An exposed β-strand poses a double chemical problem: its backbone offers hydrogen bonds that demand precise alignment, while the side chains around it mix grease with charge. The site on MJ0319, an uncharacterized protein from Methanocaldococcus jannaschii, is such a strand, with hydrophobic residues alongside acidic ones and a charged loop just beyond. Here we compare variants of a 79-residue minibinder against it. All the structures and outcomes are computed predictions, not measurements.

Target sequence: MNGIRRIVLDILKPHEPKITDMALKLTSLSNIDGVNITVYEIDKETENVKVTIEGNNLDFDEIQEIIESLGGTIHSIDEVVAGKKIIEEVRTPQDRH

Starting binder: MSESERVRIEHFTIYVPRRELFRAVFELIEKILAENDNVAILVRAKNGRRELVMTVFDYDRPDGLSKIYRIKVPPGDDQ

In the starting model, the binder's second strand pairs with the target backbone from Asp78 to Lys84. Its first helix lays Phe22, Phe26 and Ile29 over a hydrophobic patch that includes the target's Ile4, Phe60, Ile77 and Val80. Each candidate is made from the running best, initially this design, and compared with it.

## Candidate 1: A45G, F57Y

Together, A45G and F57Y are predicted to make the binder bind about as well as before. In strand 2, Gly45 keeps the backbone hydrogen bond to target Asp78 but loses alanine's packing against it. In strand 3, Phe57 rested on target Ile87 and Val90, whereas the more polar tyrosine only grazes target Pro93, and the pose shifts. Neither mutation is kept.

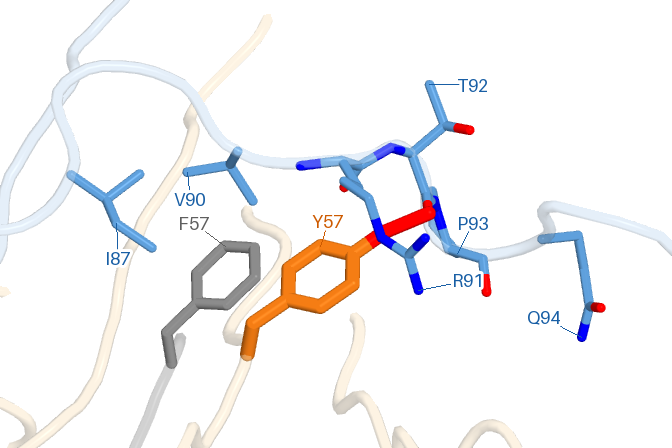
F57Y near target Ile87, Val90 and Pro93, with the old side chain in gray, the new one in orange and target residues in blue. Throughout, dashed lines are the polar contacts of just the one model drawn; the text goes by what most predictions agree on, which may be fewer bonds.

## Candidate 2: R18L, A40S, K46R

The predicted effect of R18L, A40S and K46R on binding is strongly negative. Of the original residues, only Ala40 in strand 2 has a firm contact, with target Ile87; Arg18 skims target His75, and Lys46 has no regular partner. The mutant cannot be placed reliably, and this combination alone cannot show which change is responsible.

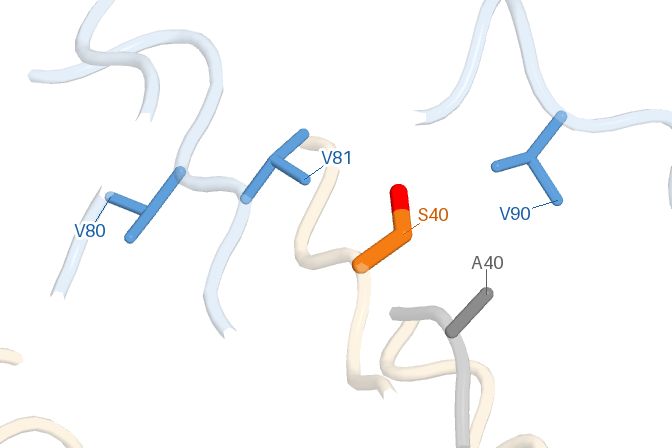
A40S with target Val80, Val81 and Val90, the old binder overlaid on the new pose.

## Candidate 3: V7Y, I41Y

Consider V7Y with I41Y, a pair that greatly worsens modelled binding. The binder's loop residue Val7 leans on target Pro93, while its Ile41 both touches target Ala82 and pairs with its backbone. With the tyrosines, no dependable complex emerges. A bulky ring may crowd the paired strands, though either mutation could be at fault.

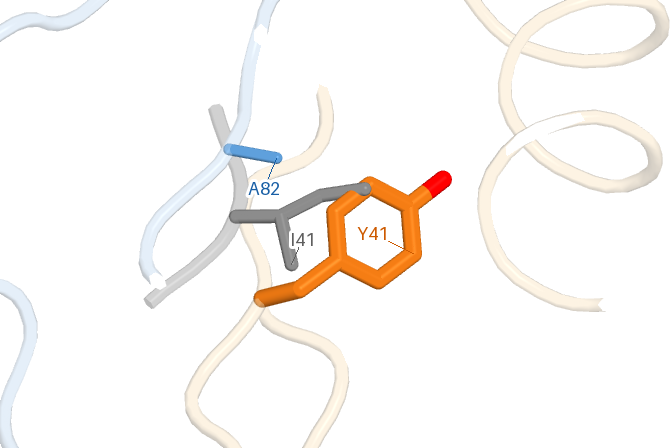
I41Y beside target Ala82.

## Candidate 4: A45G

On its own, A45G likely favors complex formation, according to the prediction. Glycine again gives up packing against target Asp78 while holding the backbone hydrogen bond. Nearby, binder Arg49 loses its salt bridge to target Asp10 and settles against target His75. Removing the methyl group may let the end of the strand adjust, and the result suggests that F57Y offset this benefit in candidate 1. This becomes the running best.

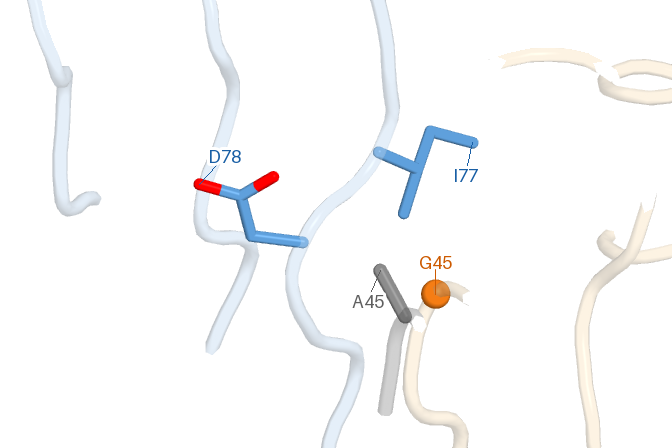
A45G beside target Ile77 and Asp78.

## Candidate 5: F26I

The F26I form of the binder is predicted to grip the target far less tightly. Phe26 reaches from the helix into a cluster of target Ile4, Ile7, Phe60, Ile77 and Val80, and the mutant has no convincing placement. Isoleucine is also hydrophobic, so the patch probably needs the reach and broad face of the ring.

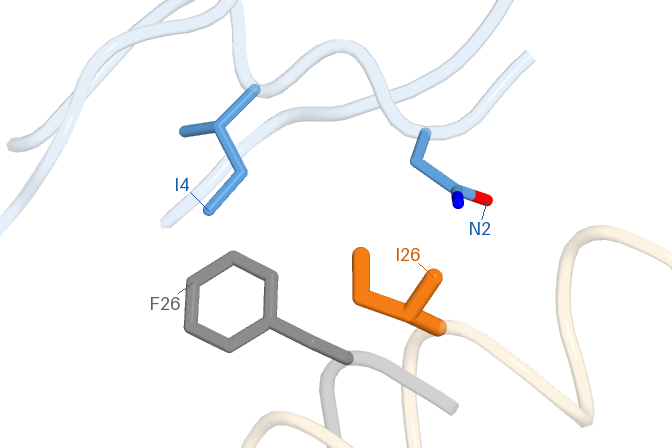
F26I with target Asn2 and Ile4, the old binder overlaid on the new pose.

## Candidate 6: A40I, I41V, R49N

A40I, I41V and R49N make little difference to predicted binding, although the pose is different. Binder position 40 moves from target Ile87 to Glu79 and Val81, and position 41 switches its backbone partner from target Ala82 to Val80. Asn49 loses arginine's hold on target His75 and Ser76. The strand appears to pair in another register, and the mutations are not kept.

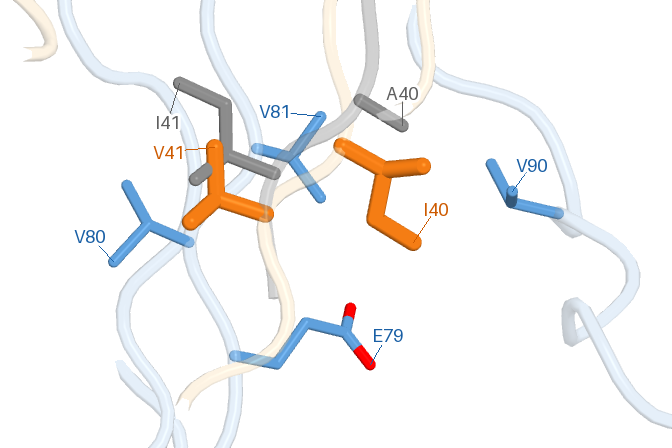
A40I and I41V with target Glu79, Val80 and Val81, the old binder overlaid on the new pose.

## Candidate 7: A40S

The effect of A40S alone on computed binding is strongly negative. Alanine's methyl group sits against target Ile87, whereas the serine version finds no reliable fit. A hydroxyl is probably costly in this nonpolar contact, which could also account for candidate 2.

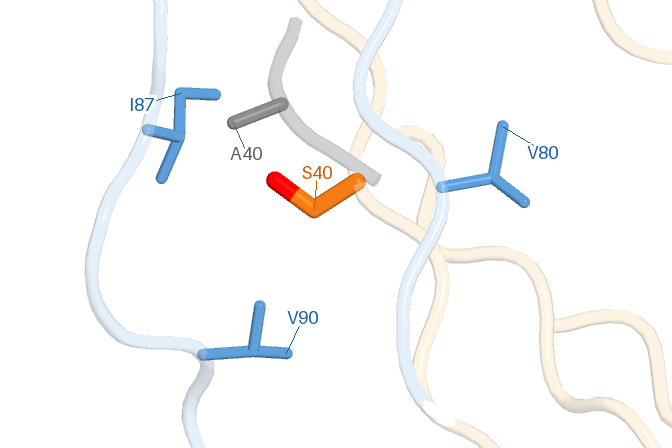
A40S with target Val80, Ile87 and Val90, the old binder overlaid on the new pose.

## Candidate 8: F22V, N38E, R49S

Consider F22V, N38E and R49S, which sharply worsen predicted binding. Phe22 in the helix covers target Phe60, Ile74, Ser76 and Ile77. In the binder's loops, Asn38 brushes target Lys84, and Arg49 engages target His75 and Ser76. The mutant's position is uncertain. Shrinking the ring to valine is a plausible cause, but it is not tested alone.

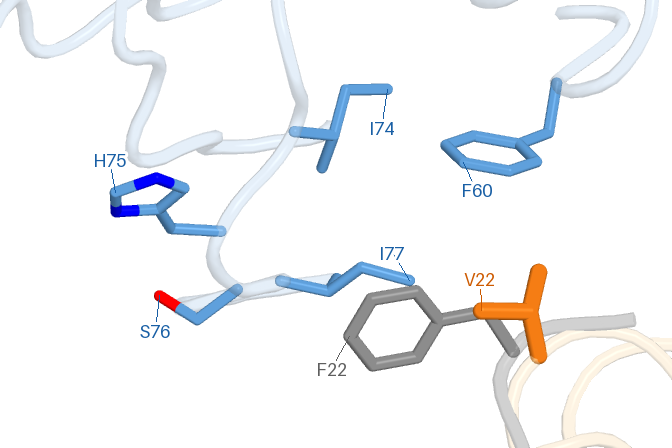
F22V among target Phe60, Ile74, Ser76 and Ile77.

## Candidate 9: D37E, V39H, V43L

D37E, V39H and V43L are expected to disfavor complex formation slightly. Glu37 gains a salt bridge to target Lys84, but His39 loses the backbone hydrogen bond that valine made to the same residue. Leu43 preserves both pairing and packing with target Val80. Fraying at the end of the binder's strand may outweigh the new charge pair.

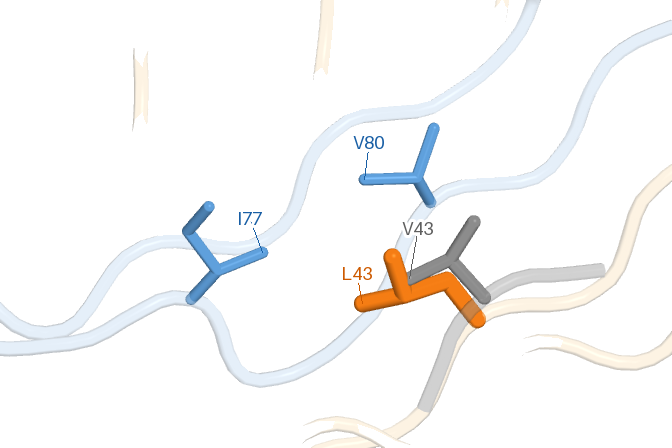
V43L beside target Ile77 and Val80.

## Candidate 10: H11R

The H11R form grips the target much less tightly in the model. His11, in the binder's first strand, has no lasting contact with the target, yet the arginine version yields no trustworthy complex. The contacts do not explain this result.

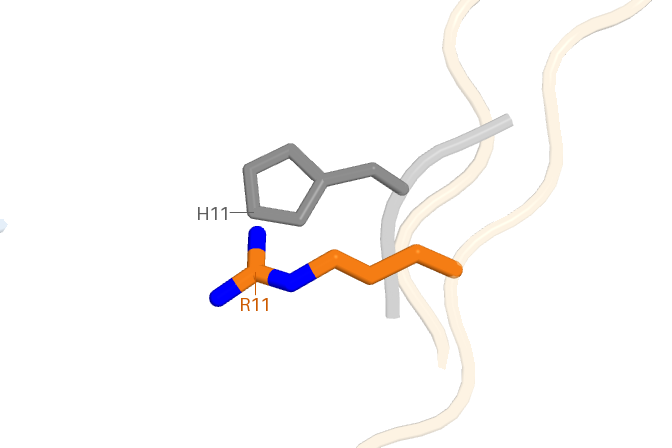
H11R with the old binder overlaid on the new pose and no target residue close enough to draw.

## Candidate 11: D37P

D37P makes the binder a slightly better predicted partner. Asp37, in the loop before strand 2, only skims target Met1 and Lys84, while Pro37 forms a hydrogen bond through its backbone to target Asn2. Binder Phe57 meanwhile loses contact with target Ile87. Proline restricts the backbone and may steady the turn into the strand. It joins A45G in the running best.

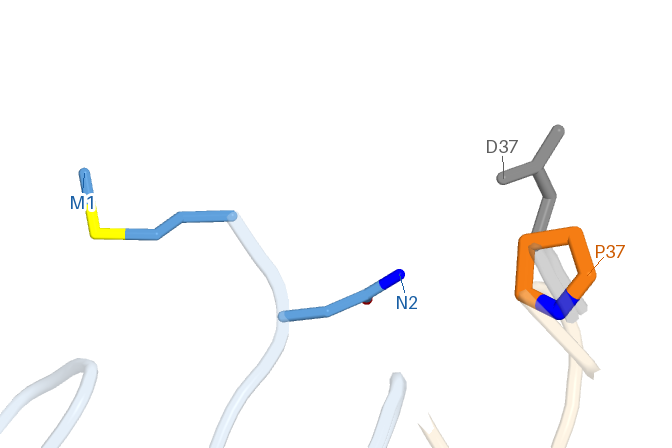
D37P beside target Met1 and Asn2.

## Candidate 12: F22Y

The computed effect of F22Y on binding is slightly negative. Tyrosine stays on target Phe60, Ser76 and Ile77 and adds a hydrogen bond to the backbone of target His75. However, packing with target Ile74 goes, as does binder Pro37's bond to target Asn2. The hydroxyl may draw the ring away from its best hydrophobic fit.

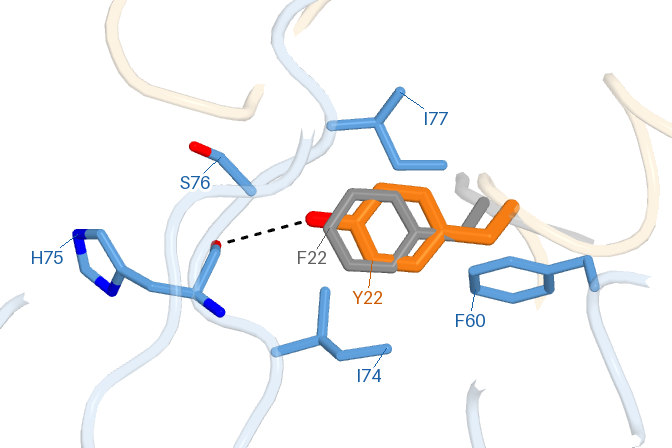
F22Y among target Phe60, Ile74, His75, Ser76 and Ile77.

## Candidate 13: I9L

Consider I9L, which probably worsens predicted binding. In this background, neither side chain at this loop position holds onto the target. Elsewhere, binder Leu42 gains contact with target Pro93, and binder Pro37 loses its bond to target Asn2. These indirect shifts offer no clear explanation.

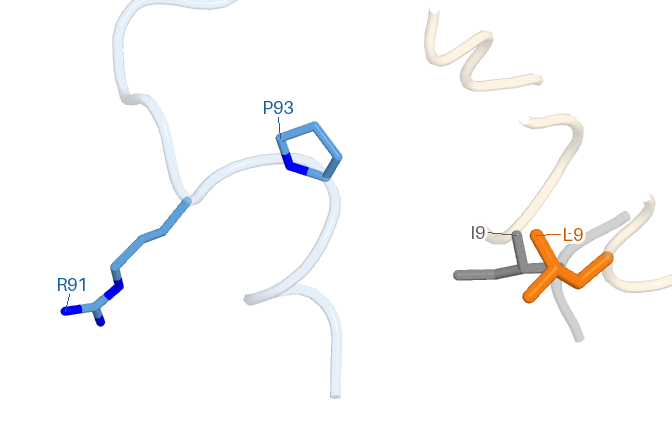
I9L near target Arg91 and Pro93.

## Candidate 14: R49Q

R49Q likely leaves modelled complex formation unaffected. Like arginine, glutamine lies against target His75 and Ser76, and it hydrogen bonds to the His75 backbone. A positive charge therefore seems unnecessary in this binder loop position. The running best is unchanged.

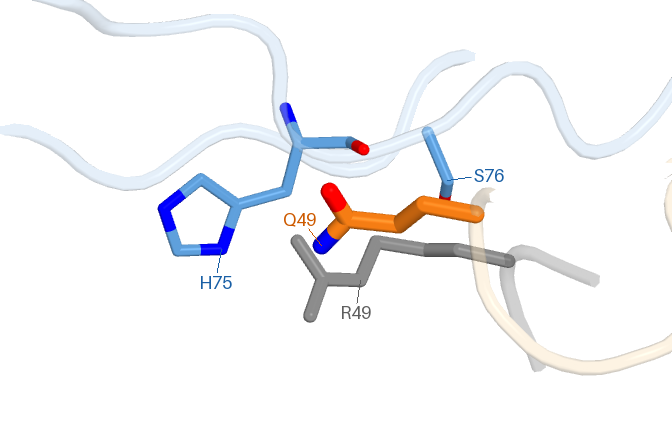
R49Q beside target His75 and Ser76.

## Candidate 15: H11R

The H11R form, now carrying D37P too, is predicted to grip about as tightly as the running best. Where histidine had no steady partner, Arg11 just reaches target Gln94, and binder Glu3 and Glu5 pick up the target's tail at His97 and Arg96. The contrast with candidate 10 may reflect the background or uncertainty in the prediction. The mutation is not kept.

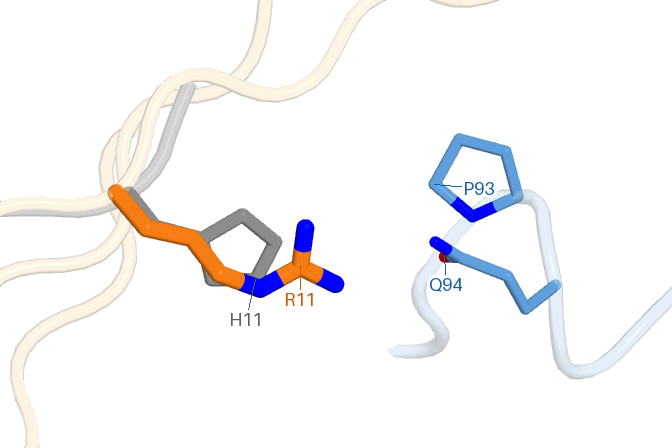
H11R near target Pro93 and Gln94.

## Candidate 16: L33N, L42W, R44H

L33N, L42W and R44H make predicted binding far worse. In the helix, Asn33 loses leucine's packing against target Gly3. In strand 2, Trp42 hydrogen bonds to target Glu79 and trades target Ile87 for Ile86, while the shorter, mostly neutral His44 loses the salt bridge to Glu79. The lost packing and charge pairing may both matter.

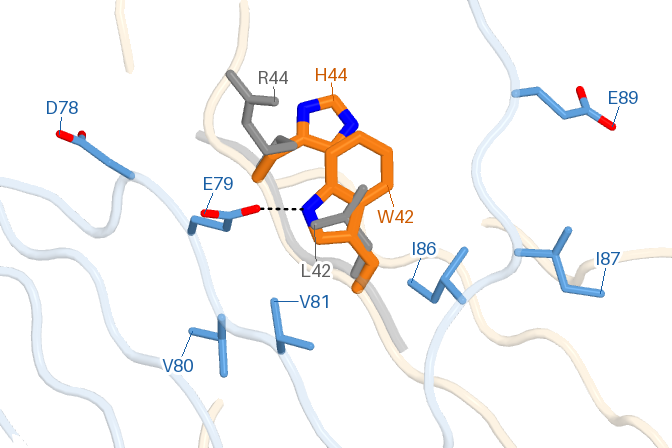
L42W and R44H near target Asp78, Glu79, Ile86 and Ile87.

## Candidate 17: I32T, R49G, L52N

The modelled effect of I32T, R49G and L52N on binding is positive. In strand 3, Leu52 rested against target Ile77, and Asn52 instead hydrogen bonds to that residue's backbone. Gly49 gives up arginine's contacts except for a light touch on target Ser76, and helix position 32 stays out of the interface. Binder Val25 now meets target Ile77, and binder Arg44 bonds to the backbone of target Glu88.

Asparagine's amide may suit the exposed strand edge while Val25 takes over the packing, though no single mutation can be credited. All three enter the running best.

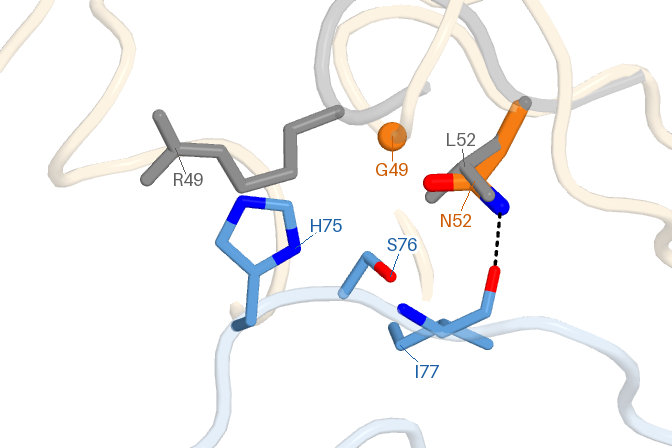
R49G and L52N beside target His75, Ser76 and Ile77.

## Candidate 18: R44K, F57Y

Consider R44K with F57Y, which leaves predicted binding about the same. Lys44 retains the salt bridge to target Glu79 but not the hydrogen bond to target Glu88, suggesting that charge is the more important feature. Phe57 now only grazes target Ile87, so tyrosine's lack of contact may cost little. Neither mutation is kept.

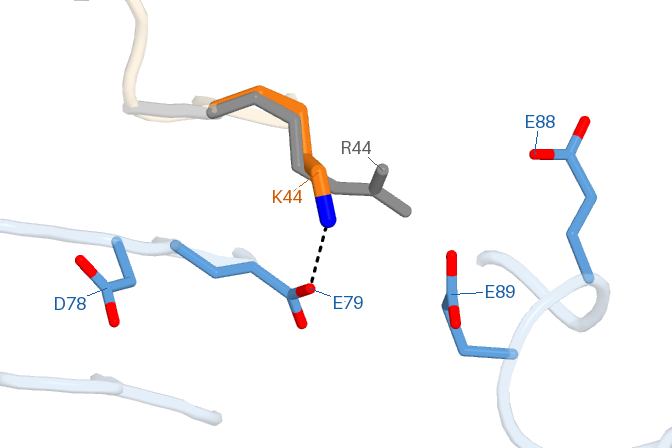
R44K near target Asp78, Glu79, Glu88 and Glu89.

## Candidate 19: E30D, Y59L

E30D and Y59L are predicted to favor complex formation slightly. In the helix, Asp30 brushes target Ile4, where glutamate had no regular contact. In the loop after strand 3, Leu59 keeps tyrosine's packing with target Lys85 but not Lys84, and binder Ala40 gains contact with that same Lys85. The smaller leucine may let the target's loop settle closer, although the mutations are not tested separately. Both are kept.

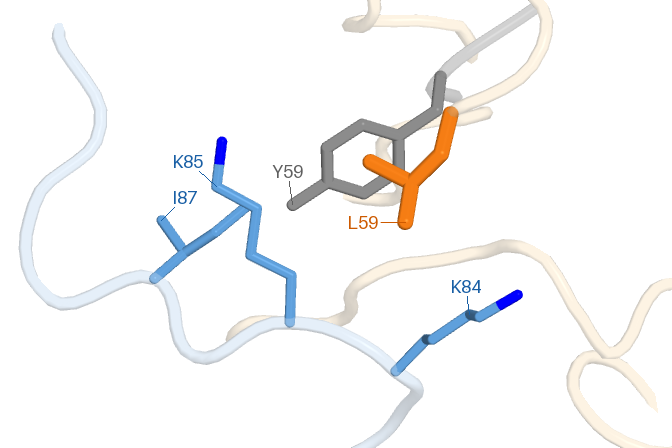
Y59L beside target Lys84, Lys85 and Ile87.

## What the target asks of a binder

The best design overall carries E30D, I32T, D37P, A45G, R49G, L52N and Y59L. Its predicted binding is far better than that of the start, and its interface is modelled with confidence.

Final binder: MSESERVRIEHFTIYVPRRELFRAVFELIDKTLAENPNVAILVRGKNGGRENVMTVFDLDRPDGLSKIYRIKVPPGDDQ

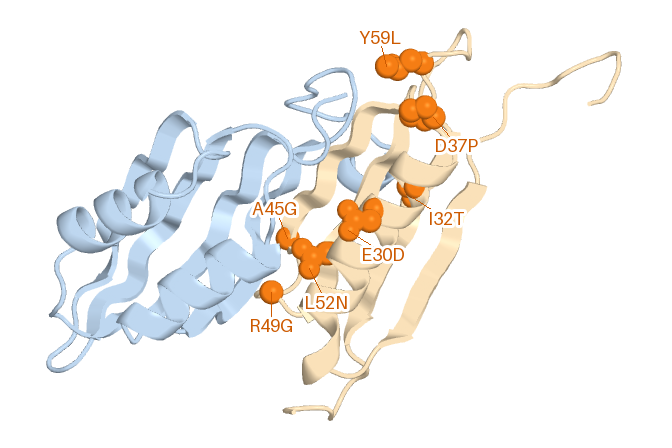
The whole final complex, with the target in pale blue, the binder in pale orange and side chains that differ from the start as orange spheres.

The predictions favor a binder strand whose positions 39, 41, 43 and 45 pair with the backbone of target Lys84, Ala82, Val80 and Asp78. The best design uses valine or isoleucine at the first three and glycine at the last. Alongside, the binder's helix does best with phenylalanines at 22 and 26, covering the patch around target Phe60 and Ile77 with support from binder Val25 and Ile29.

They also favor a nonpolar side chain at binder position 40 and a positive one at 44, facing target Glu79. Proline at binder position 37 helps slightly, while Gly49, Asn52 and Leu59 are favored only as parts of combinations.

The clearest things to avoid in the binder are trading Phe26 for isoleucine and putting a hydroxyl at 40, with a milder predicted penalty for a hydroxyl on Phe22. Combinations that shrink Phe22, put a bulky ring at 39 or 41, or remove the charge at 44 are also disfavored.